The target is a DUF892 family protein from Microbacteriaceae: MFARFETPEELFAYRLGSALTMENDSLQMLADLEKAALSEDVREMFRHHASQTRDQIDNLHEIFRVLGLTMTEARSPTTKKLVKEGNALLRKADEKLRDDIAVAAALRAEHHEISAYQSLVASARRLHPAQVVHLLSANLEQEQHTSEELAAKAKELARTM

The starting design is a minibinder of 94 residues: NRERERREREELFIALAFEIFFAARRIINRAADEARDNGEGREVRRELERYYSDFRREFLRALRRGVENGNAEEFLRRAFRLFLRFLERVAEAV

Predicted starting complex, target first:
């Protein structure tokens, strides 16, 4: 930890920066998972989620602007480590298992993102104007929809393996 | 109290505008899911994403203007007009 946090506002600003790093890492993860996936419908899911992630990054940019904050990424290693774990499994797995592994990796990342946005929304309700809460809630709602879609795909893949 | 009532009304207008924003997202998610399920090509899904991107961009511009001008009611009216245009485009694509 590089900085000391003395106020909720400082912690919120740091977490907002961490969410930006998280989302940028998610874009890279989705590109890598698209290449790793076998079936076209799973590849399309990852492309679609990448588009949604870009929208979420734009919402984060708007929040930085509303709060008068310099847009600054902050440390957030979790997504990179989830990718490393998924890649290790992909290297050891038969080609027919690639979709299962890729979808599971994405699903784990989505739950990390849901948790991050839940925390930001709760803090923003106390600290910040309503439009900040609404923008974070839009990102949270999208992550929840994405996790439901991925969970359904994971069930489908488990039935056919 | 007049100042509190003005603030409450402005917050309500902003909240209503964001309900429109959430509805547009839910509609595009459903439309994109249906296009995929029907086996329709990437062109239809790409078109839907473009219409949503246009709507979202204009919505955020309207939000900025509404906050700067202190006119949440005007923001809500603009958001509703943007939403109606978005719905027309989605209906044409499907």
């Amino acid at each position: 930890m590089f900085a000391r946090f003395e106020t909720p506002e400082e912690l919120f600003a740091y977490r907002l920066g961490s969410a930006l790093t998280m989302e940028n890492d998610s874009l890279q993860m989705l590109a890598d998972l698209e290449k790793a996936a076998l079936s076209e419908d799973v590849r399309e899911m990852f492309r679609h989620h990448a588009s949604q992630t870009r929208d979420q990054i734009d919402n984060l940019h708007e929040i930085f602007r509303v709060l008068g904050l310099t847009m600054t990424e902050a440390r957030s290693p979790t997504t990179k480590k989830l990718v490393k774990e998924g890649n290790a499994l992909l290297r050891k797995a038969d080609e027919k298992l690639r979709d299962d592994i890729a979808v599971a990796a994405a699903l784990r990342a989505e739950h990390h993102e849901i948790s991050a946005y839940q925390s930001l929304v709760a803090s923003a309700r106390r600290l910040h104007p309503a439009q900040v809460v609404h923008l974070l809630s839009a990102n949270l709602e999208q992550e929840q929809h994405t996790s439901e879609e991925l969970a359904a795909k994971a069930k489908e893949l488990a039935r056919t393996m | 109290n007049r100042e509190r009532e003005r603030r409450e009304r402005e917050e309500l207008f902003i909240a209503l505008a964001f309900e429109i924003f959430f509805a547009a997202r839910r509609i595009i998610n459903r439309a994109a899911d249906e296009a995929r399920d029907n086996g329709e090509g990437r062109e239809v899904r790409r078109e839907l994403e473009r219409y949503y991107s246009d709507f979202r961009r204009e919505f955020l511009r309207a939000l900025r203007r509404g906050v700067e001008n202190g006119n949440a009611e005007e923001f809500l009216r603009r958001a509703f007009r943007l939403f109606l245009r978005f719905l027309e485009r989605v209906a044409e694509a499907v």

The site is a helical face of the target, and the binder meets it with two helices. The first lays F18, F21 and F22 over a target patch formed by Q131, H134, L135, S137 and A138, then continues with polar side chains past target E141, Q142, H145 and E149. The second follows a largely acidic stretch of the target that includes E44, H48, D55 and E62.

All structures here are computed, and every statement about binding rests on a prediction for the interface, with nothing measured. Each variant is compared with the baseline, the best design up to that point.

With R64Q, the binder is predicted to hold the target more loosely. Binder R64, on the second helix, lies against target E62 and R65, forming a salt bridge with the glutamate despite the like charge beside it. Glutamine touches the same residues but offers E62 only a neutral hydrogen bond. The salt bridge seems to be worth more than relief from the nearby positive charge, and R64 stays.

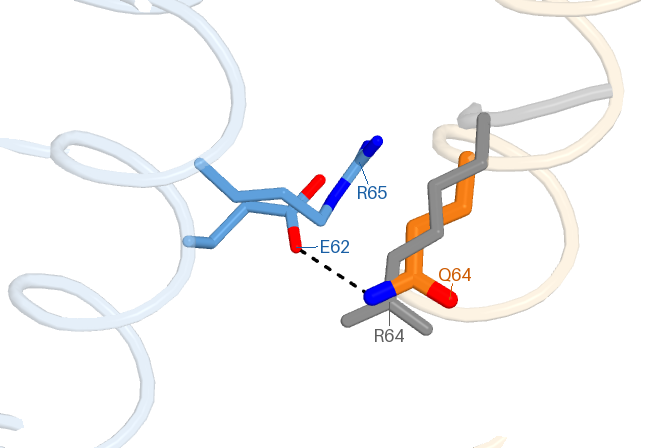
R64Q beside target E62 and R65, with the old side chain in gray, the new one in orange and target residues in blue. Here and below, any dashes link polar atoms that lie close in one sampled model; only those that persist from model to model count as bonds in the text.

F22H likely leaves complex formation about where it was. On the binder's first helix, F22 rests against target S137 and A138, while histidine keeps only the contact with A138. Binder R26 also settles against target E141. A smaller, more polar ring appears to be tolerated here, but without a gain the baseline is unchanged.

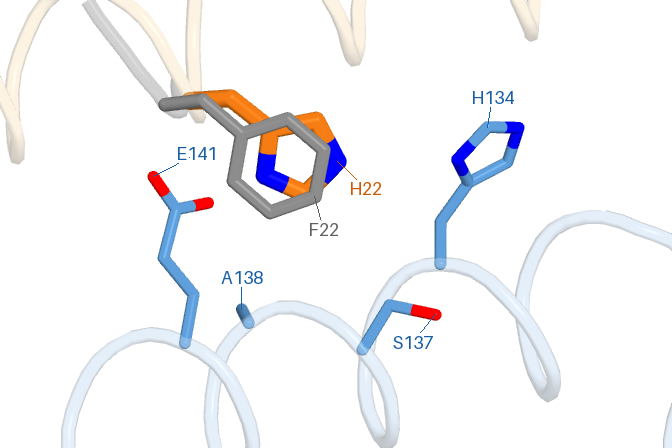
F22H with target H134, S137, A138 and E141.

R56K, when placed in the baseline, shifts predicted binding favorably. The arginine on the second helix lies along target D55 and forms a salt bridge with it. Lysine preserves this and adds hydrogen bonds to the backbone of D55 and to target N59, while binder N29 gains one to target Q52. The charge is the same, so the benefit may come from how the slimmer side chain fits. K56 is carried forward.

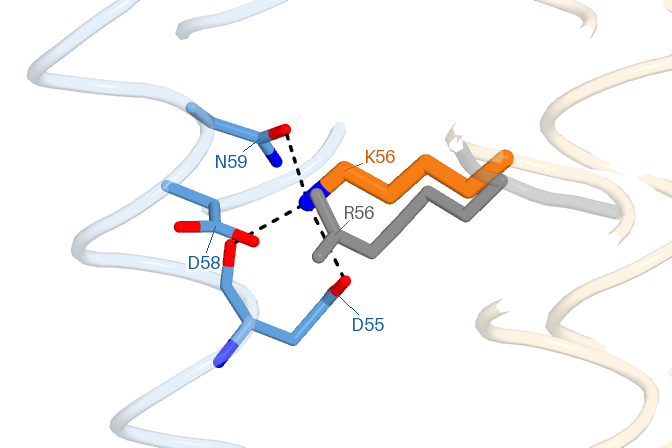
R56K with target D55, D58 and N59.

Assuming the binder acquires R25Q/E49Q, the complex is expected to be more stable. In the baseline, R25 on the first helix only grazes target Q52, D55 and Q142, whereas glutamine sits against target A138 and hydrogen bonds to its backbone. On the second helix, Q49 gives up the glutamate's hydrogen bond to target H48 but stays against that ring, touches S51 and hydrogen bonds to D55.

An amide can donate hydrogen bonds, which plausibly suits both a backbone carbonyl and an aspartate. The gain belongs to the pair and comes even though binder K56 loses its salt bridge to D55. Both replacements enter the baseline.

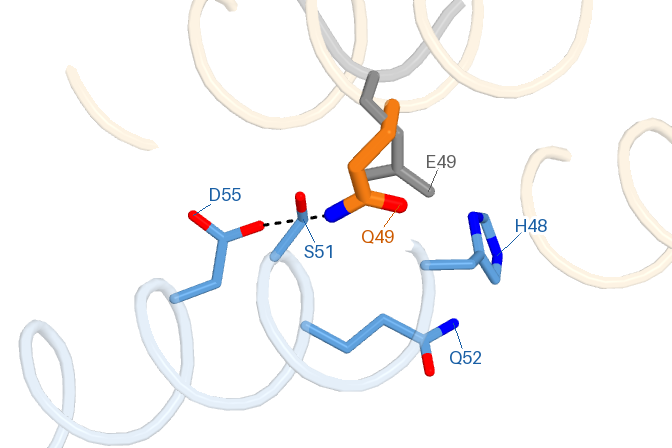
E49Q with target H48, S51, Q52 and D55.

For Q25R/Q49D, the prediction is looser binding. Binder R25 now forms a salt bridge with target D55 and a hydrogen bond to Q142, but it abandons A138. The short aspartate at binder position 49 only brushes target S51, losing the contacts with H48 and D55. The new salt bridges in this model, including one restored at binder K56, apparently fail to repay the losses. The baseline keeps both glutamines.

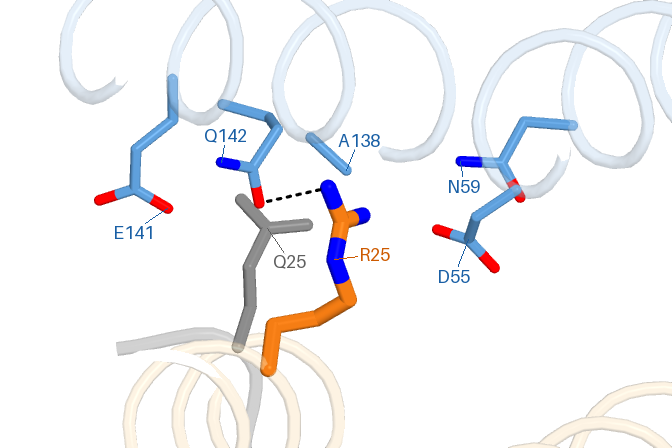
Q25R with target D55, N59, A138, E141 and Q142.

F18N/Q49H/R64A likely disfavors complex formation, and by a large margin. Binder F18 covers target Q131, H134 and L135, and asparagine trades that broad contact for a hydrogen bond to H134. Binder H49 finds no lasting partner, and A64 cannot reach target E62 or R65. The whole binder shifts, bringing its E11 and I14 toward target R125, A130 and V133. Weakening both helices at once probably dislodges it, though no single replacement can be blamed. The variant is dropped.

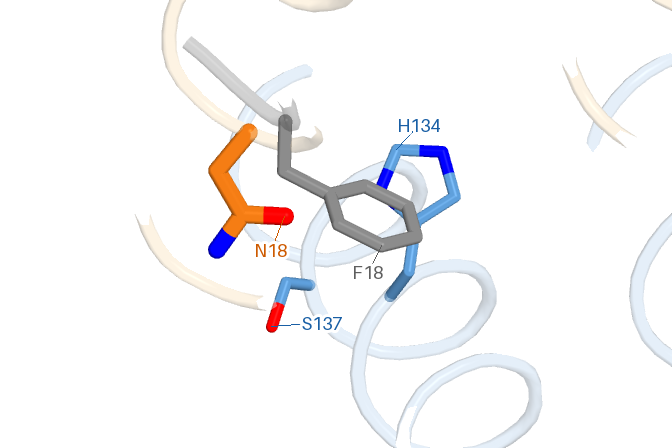
F18N with target H134 and S137, the old binder laid onto the new pose.

Placed in the baseline, I28K/S53T moves predicted binding in a favorable direction. Binder I28, on the first helix, has no persistent contact with the target, but the longer lysine reaches Q142 and hydrogen bonds to it. On the second helix, threonine keeps the serine's hydrogen bond to target D55 and, with its extra methyl group, also nestles against that residue.

Elsewhere, binder R46 and R57 form salt bridges with target E44 and D58, while R36 loses target E149. Either replacement could account for the gain, and both are carried forward.

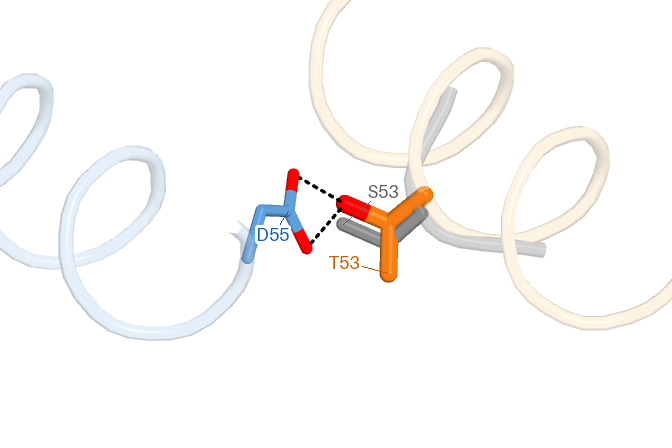
S53T with target D55.

If the binder acquires Q25E, the modelled complex is less stable. Glutamate is nearly the same shape as glutamine and still touches target A138, but the hydrogen bond to the backbone disappears and a negative charge now sits near target E141. This single replacement suggests that binder position 25 needs a hydrogen bond donor of the right length, since the longer arginine also misses that backbone. Q25 stays.

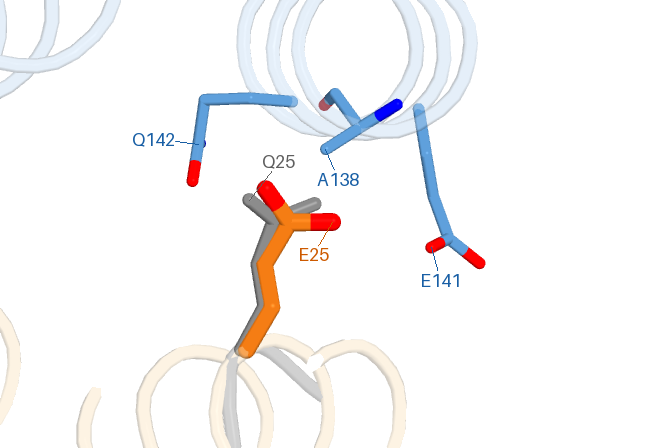
Q25E with target A138, E141 and Q142.

With F18M/R42K/K56R, the binder is predicted to bind more loosely. Methionine at binder position 18 touches the same target residues as phenylalanine. At the start of the second helix, K42 leaves target E44 for a salt bridge with D41. Binder R56 keeps the lysine's contacts with target D55 and D58 and adds a salt bridge to D55 and a hydrogen bond to N59.

These contacts do not explain the decline, although binder R57 does lose its salt bridge to D58. The result agrees with the earlier preference for lysine at position 56, while showing that those hydrogen bonds are not unique to lysine. None of the replacements is kept.

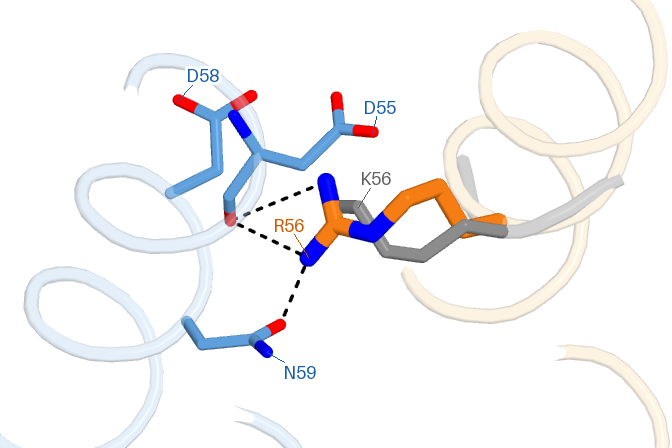
K56R with target D55, D58 and N59.

A15S/F21Y likely has little effect on complex formation. Each replacement adds a hydroxyl to the binder's first helix. S15 hydrogen bonds to target H134, which alanine hardly reaches, and Y21 stays against target A138 while extending a hydrogen bond to N59. Such bonds may do little more than replace those the same groups make with water. The baseline stands.

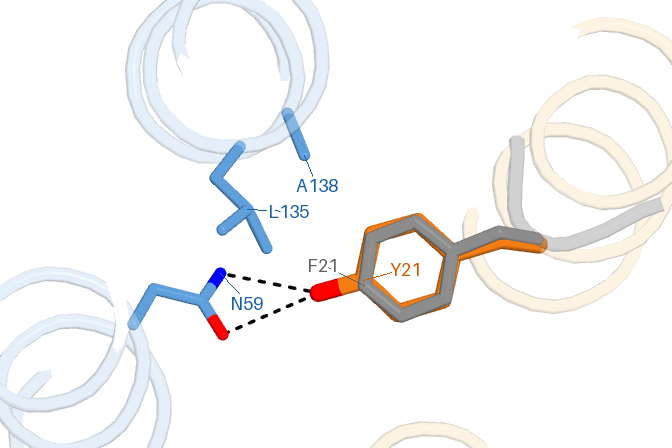
F21Y with target N59, L135 and A138.

N29H/V67F, when introduced into the baseline, shifts predicted binding unfavorably. Like asparagine, histidine at binder position 29 hydrogen bonds to target Q142 and touches H145, and it also leans on Q142. At position 67 on the second helix, phenylalanine skims target Q131 just as valine does. The clearest loss is indirect, as binder R26 gives up its salt bridge and close contact with target E141. The bulkier ring a turn away may disturb it, but neither replacement is tested alone, and neither is kept.

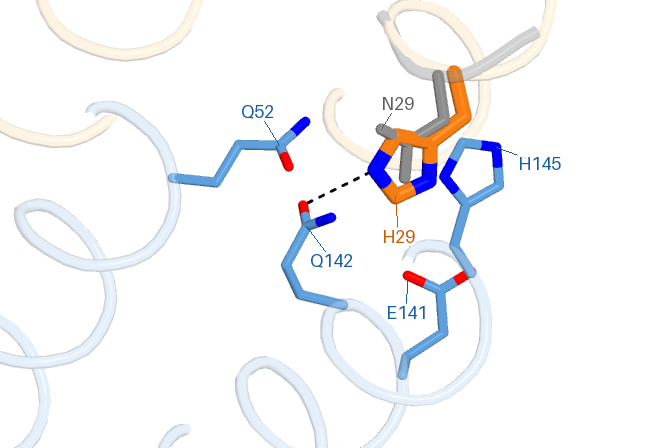
N29H with target Q52, E141, Q142 and H145.

Assuming the binder takes on A15S/D33R, the complex is expected to be about as stable as before. Binder S15 again hydrogen bonds to target H134. At the far end of the first helix, D33 hydrogen bonds to target H145 but lies near the like charge of E149. Arginine keeps the bond, removes the repulsion and forms a salt bridge with target E148. This attractive chemistry brings no clear gain, perhaps because the edge of the site is exposed to water, and the baseline is unchanged.

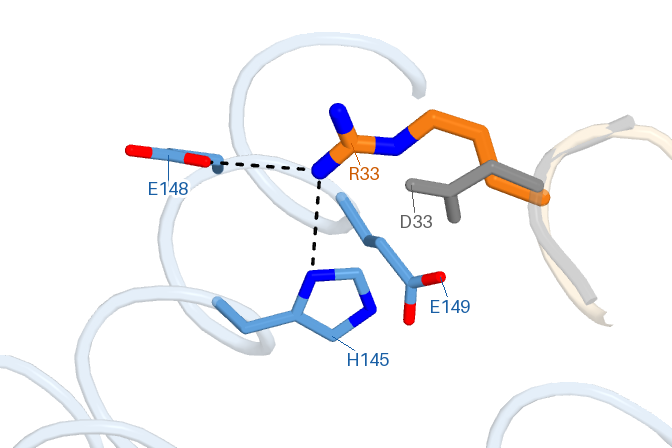
D33R with target H145, E148 and E149.

For Q49E/K56E, predicted binding is much like that of the baseline. Binder E49 remains against target H48, S51 and Q52, and hydrogen bonds to Q52 in place of D55. Binder E56 still touches D55 but loses the backbone hydrogen bond and the salt bridge with target D58.

Both glutamates now sit near negative charges, so the lack of a penalty is surprising. New contacts from binder R42, Y52 and L60 to target E40, D55 and D58, respectively, may compensate. Charge alone is a poor guide along this stretch. The baseline retains Q49 and K56.

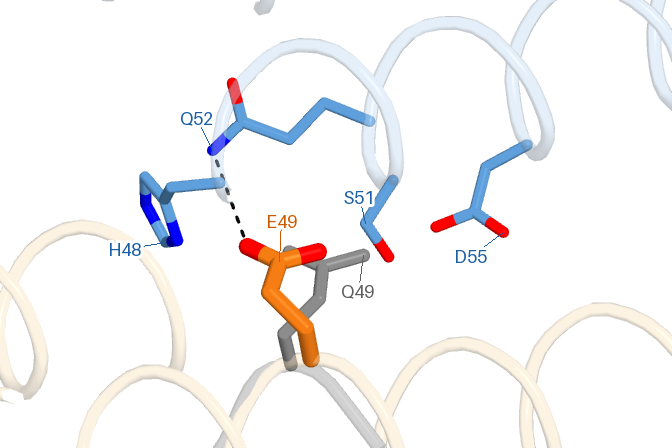
Q49E with target H48, S51, Q52 and D55.

R45V/Q49G/T53V likely disfavors complex formation. Binder position 45 has only slight contact with target H48 as either arginine or valine. Glycine at 49 removes the side chain that spans target H48, S51 and Q52, and valine at 53, shaped like threonine but without the hydroxyl, loses hold of D55. Binder R46 and R57 also lose their salt bridges. Stripping these side chains plausibly loosens the second helix, and glycine may weaken the helix itself. The variant is set aside.

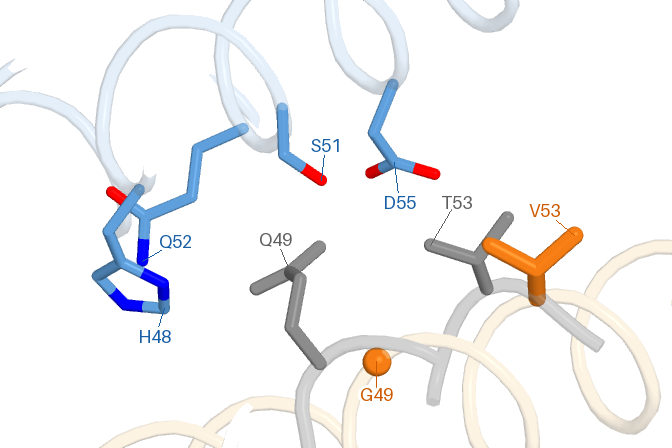
Q49G/T53V with target H48, S51, Q52 and D55.

Added to the baseline, E11Q/A15S/F22H shifts predicted binding favorably. Binder E11 has no regular partner, whereas glutamine rests against target P129 and hydrogen bonds to the backbone of A130. Binder S15 and H22 both touch target H134 and hydrogen bond to it, with H22 keeping A138 but releasing S137. Binder I14 also comes against target Q131.

The first helix thus engages a longer stretch of the target. F22H alone and the earlier pairs containing A15S bring no gain, which points to Q11 or to cooperation among the replacements, though no variant separates these possibilities. All three are kept.

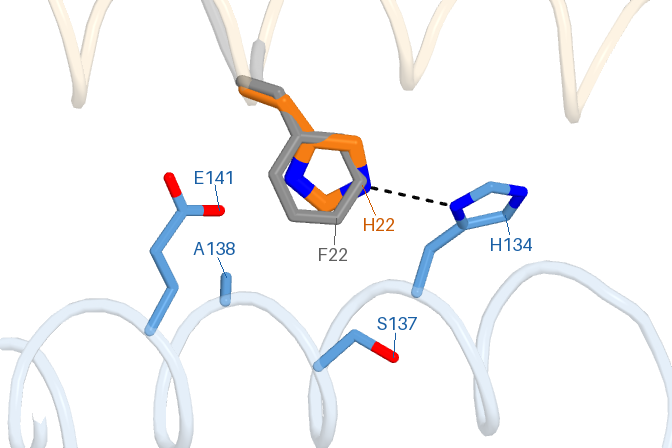
F22H with target H134, S137, A138 and E141.

This last variant is the best design overall. It carries E11Q/A15S/F22H/R25Q/I28K/E49Q/S53T/R56K, has a confidently modelled interface, and is predicted to bind far better than the starting design.

Its sequence is: NRERERREREQLFISLAFEIFHAAQRIKNRAADEARDNGEGREVRRELQRYYTDFKREFLRALRRGVENGNAEEFLRRAFRLFLRFLERVAEAV

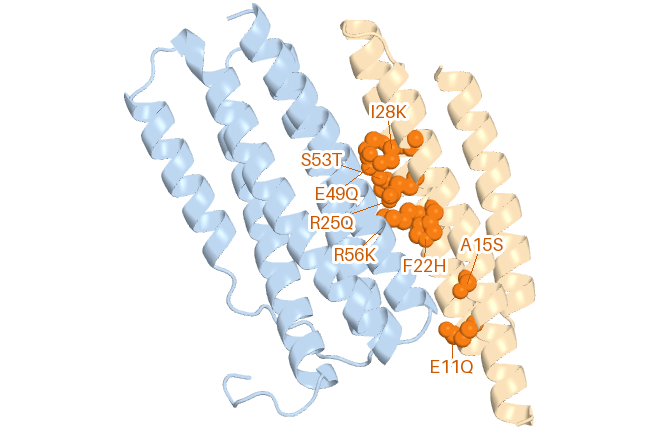
The final complex, with the target in pale blue, the binder in pale orange and the side chains that differ from the start as orange spheres.

Against this target, the predictions favor a first helix with a small hydrophobic center and polar partners around it. Binder F18 covers target Q131, H134 and L135, and F21 meets A138. The best supported polar choice is a neutral amide at binder position 25, bonding to the backbone of A138. As parts of favorable combinations, binder Q11 reaches the target backbone at A130, S15 and H22 engage H134, and K28 joins N29 at Q142. Binder R26 holds its salt bridge to target E141 in the best design.

On the second helix, the predictions favor a side chain at binder position 49 long enough to lie along target H48 and S51, a threonine at 53 bonding to D55, lysine over arginine at 56, and arginine at 64 to pair with E62. They argue against a negative charge at binder position 25 and against losing the charge at 64. From combined replacements only, they also caution against a small polar residue at 18 and a very short one at 49. An extra salt bridge or hydrogen bond does not reliably improve predicted binding, so each is best weighed against the contacts it displaces.